Mutating a nanobody against a fungal cytochrome b5 domain protein

Target, a fungal cytochrome b5 heme-binding domain-containing protein: MVPPTTTKPPPKPSAKRGKVMLAPGHGPLDWANLKKSGQDLRGVDTLLRVTPSMLKEHRTRDDAWSAFNGKVYNVTSYLPYHPGGEKELMRVAGRDGSKLFALTHAWVNLDYMLDACLIGFLVPEP

Starting nanobody (VHH): DVQLQASGGGSVQAGGSLRLSCVASQNISNGDIMGWYRQVPGSQRERVALIMDDRTSYAGSVEGRFTISRDNAKNSIYLQMNNLKPEDSAVYYCRAYIGGDYWGQGTQVTVSS

In silico complex, binder last:
């Protein structure tokens, strides 16, 4: 397979420090509009009882699940809209992110932001 | 198979309240995922509320106005709907995952301006 000739990513904004600059069209209003659009953000047809082993199977940029306060979300579509950037959110892909997020973020209302992405609840291994 | 019987729908003026009930034909337990969905003709079913154990989740459009609860002794879940709006008009379906994925037949809620 020949590697694609890729366009370099846009340069980082030189004057803005601290946070990753999001691509245009990925602000909070854009996320709200996507949630209302009827697009399938869950990727599953049913409610799931998700074990940690199941969660670990969904840890890539193209297929990312995470759990927060006992609820499991498909965060794949949200990654470009996350104010802290995709890399930060990917740290909890395939994992229960509750404790790690508490150490690094104030109580962001992820339940409200991710309501259209809910796929089930985290349960113990049998 | 599990059968789910939804009831409690009806007509109400905007600002009013209704309480929906859903009774399962088999025992339910805290670990079962159960909930309420709604559908307006011509649209996809929309999740309204879910419950498992003491954990709940609500659609943003109903949060603060609707409350889901469960009574395992009566094999039932409930949806208390307060401050109803015309846009809450829909057929409401209960859903349960009890070793399989089951739906009730639905109950109509109509909210007049």
């Amino acid at each position: 397979m020949v590697p694609p000739t890729t366009t370099k990513p846009p340069p980082k904004p030189s004057a803005k420090r601290g946070k990753v600059m999001l691509a245009p069209g990925h602000g909070p209003l854009d996320w709200a509009n996507l949630k209302k659009s009827g697009q399938d953000l869950r990727g599953v047809d049913t409610l799931l009882r998700v074990t940690p082993s199941m969660l670990k199977e969904h840890r890539t940029r193209d297929d990312a699940w995470s759990a927060f306060n006992g609820k499991v979300y498909n965060v794949t579509s949200y990654l470009p809209y996350h104010p802290g950037g995709e890399k930060e959110l990917m740290r909890v892909a395939g994992r229960d992110g509750s404790k790690l997020f508490a150490l690094t973020h104030a109580w962001v209302n992820l339940d409200y932001m991710l309501d259209a992405c809910l796929i089930g609840f985290l349960v113990p291994e049998p | 198979d599990v059968q789910l019987q939804a009831s409690g729908g009806g007509s109400v003026q905007a600002g009013g309240s209704l309480r929906l009930s859903c009774v399962a034909s088999q025992n339910i337990s805290n670990g079962d995922i159960m909930g309420w969905y709604r559908q307006v003709p011509g649209s996809q079913r929309e999740r309204v509320a879910l419950i498992m154990d003491d954990r709940t989740s609500y659609a943003g459009s109903v949060e603060g106005r609707f409350t889901i609860s469960r009574d395992n002794a009566k094999n039932s879940i409930y949806l208390q709907m307060n401050n109803l709006k015309p846009e809450d008009s829909a057929v409401y379906y209960c859903r349960a995952y009890i070793g399989g994925d089951y739906w009730g037949q639905g109950t109509q809620v109509t909210v007049s301006s």

The site centers on the target's T46, L47, R49 and F121, with G70, K71, L118, L122 and V123 nearby. At the start, the binder's CDR1 and CDR2 meet L47 and F121, while its CDR3 reaches D45 through R49. Residues are numbered sequentially along each chain, without antibody numbering.

All structures and binding effects here are computed, and none has been tested by experiment. Each mutant is compared with the parent sequence, meaning the best design so far.

1. What does R55T do in the binder's CDR2? The mutant comes out behind in the prediction. R55 hydrogen-bonds to the backbone of the target's G70 and L122 and rests against G70 and F121. Threonine is probably too short to span these partners, though the mutant has no reliable placement in which to check.

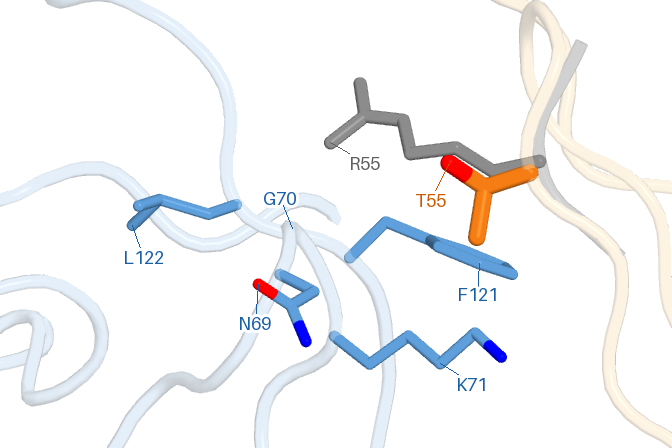
R55T overlaid on the parent's pose near target G70, F121 and L122, with the old side chain gray, the new one orange and target residues blue. Throughout, dashed lines are the polar contacts of just the one model drawn; the description keeps to bonds found in a majority of the models.

2. How does S57K, also in CDR2, compare with the parent sequence? It scores below it. S57 only grazes the target's K71 and L118, and with lysine the binder's position becomes uncertain. A positive charge beside K71 may be unwelcome.

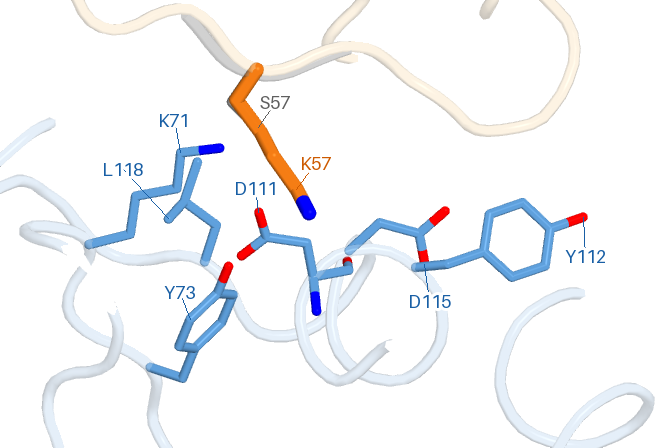
S57K overlaid on the parent's pose near target K71, D111 and L118.

3. What happens with R55Q? The modelled interface deteriorates, and no dependable arrangement emerges. Glutamine can donate hydrogen bonds, but it is shorter than arginine and uncharged, so it may be unable to reproduce the bonds to the target's G70 and L122 backbone.

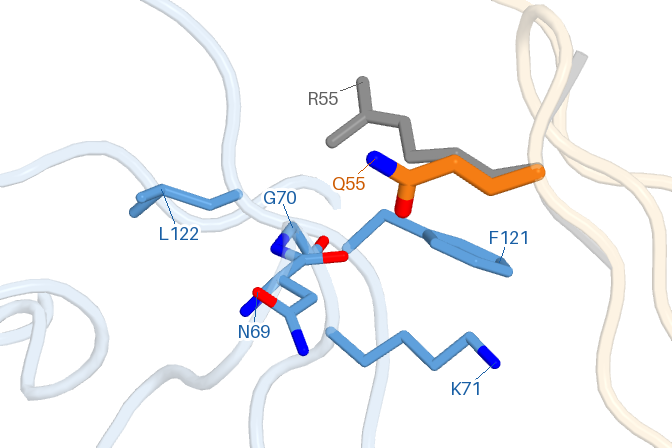
R55Q overlaid on the parent's pose near target G70, F121 and L122.

4. How does S57L fare? It falls behind in the prediction. Leucine might in principle extend serine's faint contact with the target's L118, but the complex is too uncertain to show this. A branched, nonpolar group may be a poor neighbor for the charged end of K71.

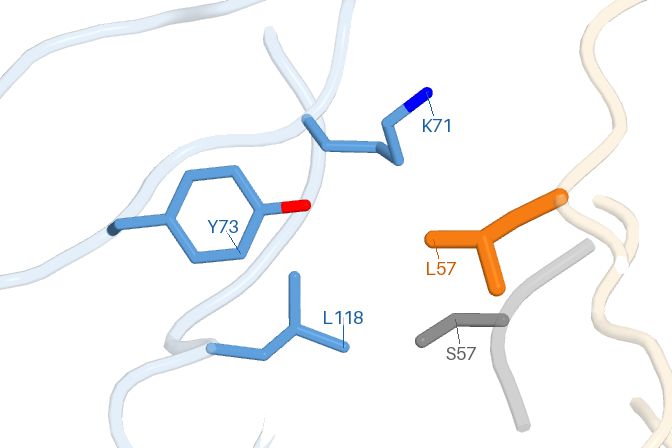
S57L near target K71, Y73 and L118.

5. What is the effect of M52V in CDR2? This mutant scores below the parent sequence and has no well-defined docking. M52 lies against the target's F121 and V123. Valine is also hydrophobic, which suggests that methionine's length and flexibility matter here.

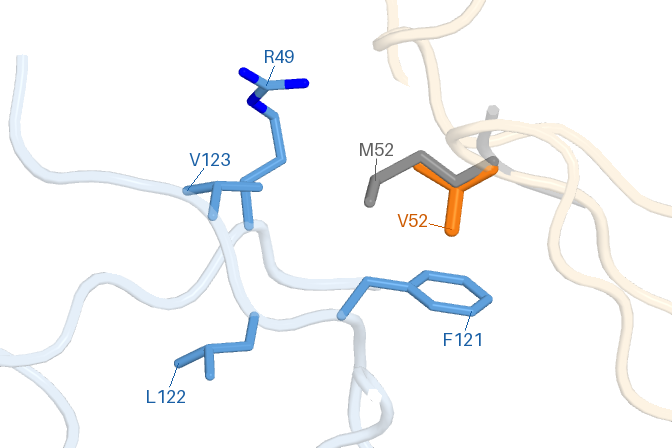
M52V overlaid on the parent's pose near target F121 and V123.

6. What follows from D101L in CDR3? The modelled interface deteriorates. D101 hydrogen-bonds to the target's T46, which a leucine side chain cannot do. Losing a polar partner is a plausible cause, although the mutant's own contacts cannot be trusted.

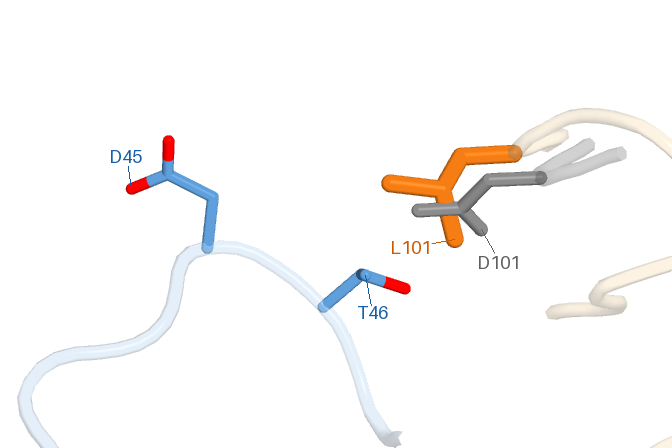
D101L near target D45 and T46.

7. How do R95T and D101S perform together in CDR3? The mutant comes out ahead in the prediction and becomes the parent sequence. R95 hydrogen-bonds to the target's T46 and D45 backbone and touches T46 and L47, whereas T95 has no lasting contact. S101 keeps aspartate's hydrogen bond to T46. Meanwhile, the binder's Y97 settles against T46 and L47, and its I33 loses touch with R49. Smaller side chains may let the loop reseat itself, but neither mutation can be credited alone.

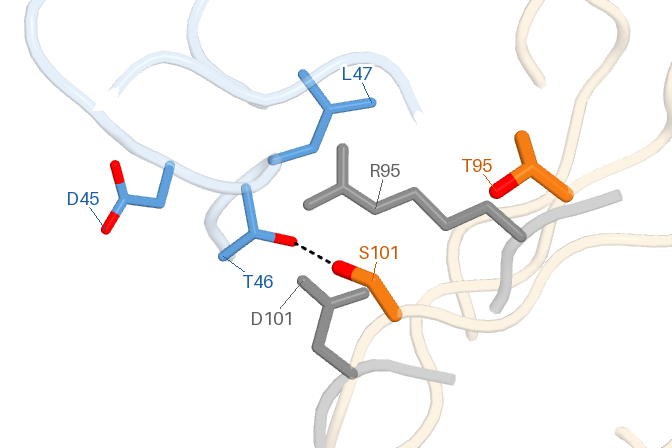
R95T and D101S near target D45, T46 and L47.

8. What does I33Y do in CDR1? It scores far below the new parent sequence. I33 sits against the target's L47 and F121, a hydrophobic patch well matched to a compact aliphatic group. Tyrosine's larger ring and polar hydroxyl probably fit badly, and the binder no longer adopts a credible position.

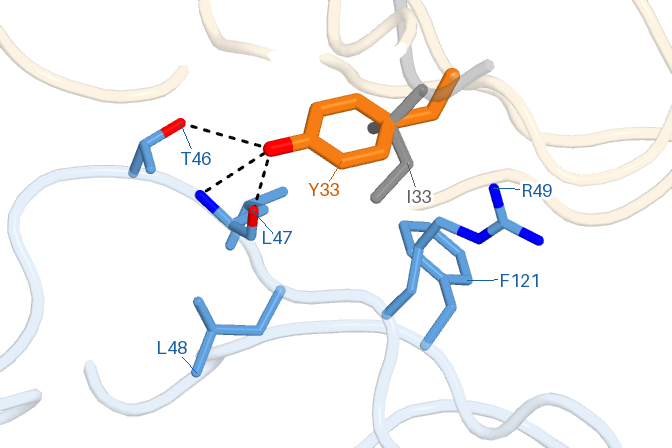
I33Y near target L47, R49 and F121.

9. What about I33K combined with Y97L in CDR3? The modelled interface deteriorates sharply, leaving the placement unresolved. Lysine brings a charge to the residue facing the target's L47 and F121, and leucine removes the ring that lies against T46 and L47. Either mutation, or both, could be responsible.

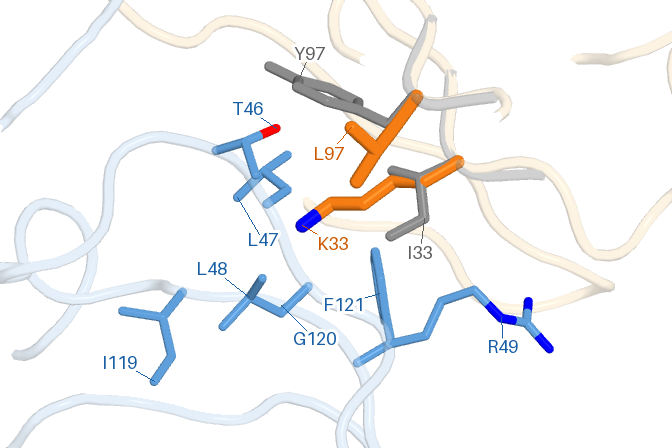
I33K and Y97L overlaid on the parent's pose near target T46, L47 and F121.

10. Where does S57R leave the design? It lands far behind in the prediction, without a trustworthy pose. In the current parent sequence, S57 touches the target's F121. Like lysine and leucine, arginine adds considerable bulk, and like lysine it would bring positive charge near K71. Both features may count against it.

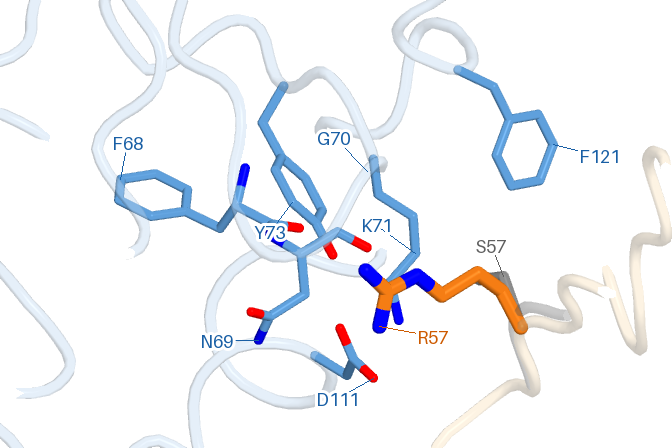
S57R overlaid on the parent's pose near target K71, D111 and F121.

11. How does L50F in CDR2 compare? It scores below the parent sequence. L50 shares the target's L47 and F121 with the binder's I33. Phenylalanine preserves the hydrophobic character, so its larger, flatter shape is the likelier problem, though the model is too unsure to show a clash.

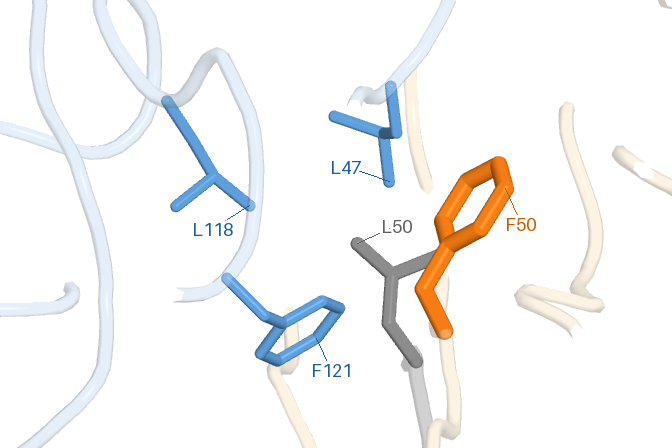
L50F near target L47, L118 and F121.

12. What is the result of R55F? The modelled interface deteriorates greatly. R55 now lies along the target's F121 and hydrogen-bonds to the L122 backbone. A phenyl ring could in principle stack on F121 but cannot supply that bond, and no convincing complex appears. As with threonine and glutamine, arginine's combination of reach and hydrogen bonding seems hard to replace.

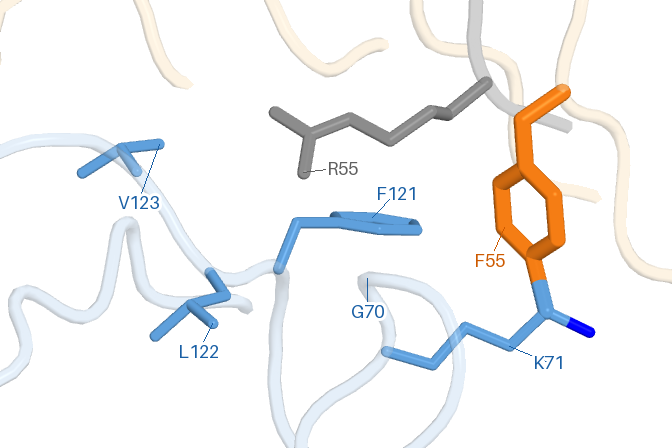
R55F near target G70, F121 and L122.

13. What happens when M52Y is paired with Y97F? The mutant comes out far behind in the prediction, with its docking in doubt. M52 at this stage touches the target's R49, F121 and V123, and a rigid ring may fit there less readily. Y97F removes only a hydroxyl from the residue against T46 and L47. The two effects cannot be separated.

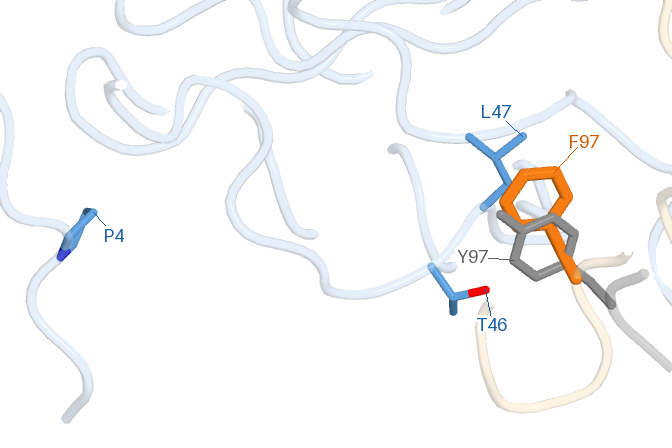
Y97F near target P4, T46 and L47.

14. How do M52A and R55E fare as a pair? They score far below the parent sequence and yield no reliable binding geometry. Alanine removes most of the side chain that meets the target's R49, F121 and V123. Glutamate reverses the charge at binder position 55 and cannot donate a hydrogen bond to the L122 backbone. Both losses could plausibly contribute.

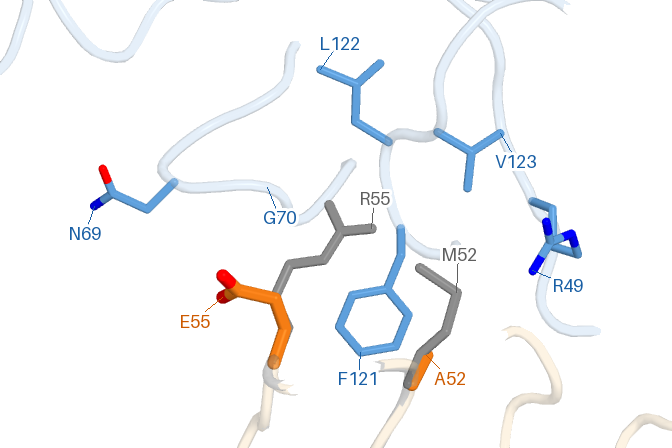
M52A and R55E overlaid on the parent's pose near target R49, F121, L122 and V123.

15. What does Y97H do? The modelled interface improves, and the mutation is carried forward. Y97 simply rests against the target's T46 and L47. H97 still touches L47 and also hydrogen-bonds to T46 and the L47 backbone, so a smaller ring with polar nitrogens appears to suit this edge of the site. Elsewhere, the binder's D53 forms a salt bridge with R49 and its I33 reaches L48. The backbone of its G100 gains a hydrogen bond to T46, while S101 loses one.

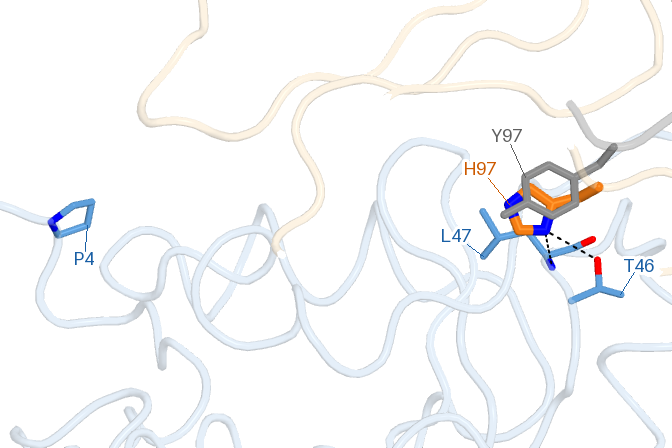
Y97H near target P4, T46 and L47.

16. How does S57D compare with the updated parent sequence? It comes out ahead in the prediction and is kept. S57 by now hydrogen-bonds to the target's K71 and touches F121. D57 lies against both and forms a salt bridge with K71. A short acidic side chain likely complements this lysine in a way that lysine, arginine and leucine cannot. In the binder's framework, Q44 gains contact with the target's K36, and R47 loses contact with L118.

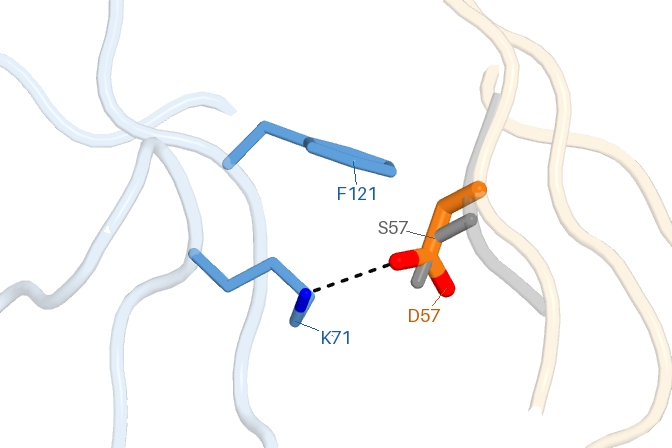
S57D near target K71 and F121.

The best design overall carries S57D, R95T, Y97H and D101S. It scores far above the starting nanobody, and its interface is predicted with confidence.

Final nanobody: DVQLQASGGGSVQAGGSLRLSCVASQNISNGDIMGWYRQVPGSQRERVALIMDDRTDYAGSVEGRFTISRDNAKNSIYLQMNNLKPEDSAVYYCTAHIGGSYWGQGTQVTVSS

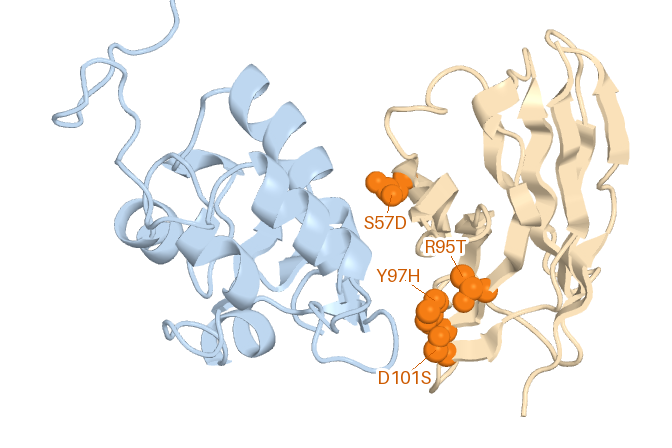
The whole final complex, with the target pale blue, the binder pale orange and the side chains that differ from the start as orange spheres.

What this target wants, according to the predictions, is a closely fitted hydrophobic center with polar partners around it. The binder's I33 and L50 cover the target's L47 and F121, and its flexible M52 reaches R49, F121 and V123. R55 supplies a long hydrogen-bond donor for the L122 backbone.

Around this center, the predictions favor aspartate at binder position 57, facing K71, and histidine at 97, bonding to T46 and the L47 backbone. Small polar residues at 95 and 101 are favored as a pair. The final model also has salt bridges from the binder's D53 to R49 and from its R47 to D111, and a backbone hydrogen bond from its G31 to R49, though none of these binder positions is varied here.

The predictions argue against aromatic rings at binder positions 33 and 50, a shorter side chain at 52, replacing R55, bulky or positive residues at 57, and leucine at 101. A charge at 33 and a ring at 52 are also suspect, but each appears only alongside another mutation.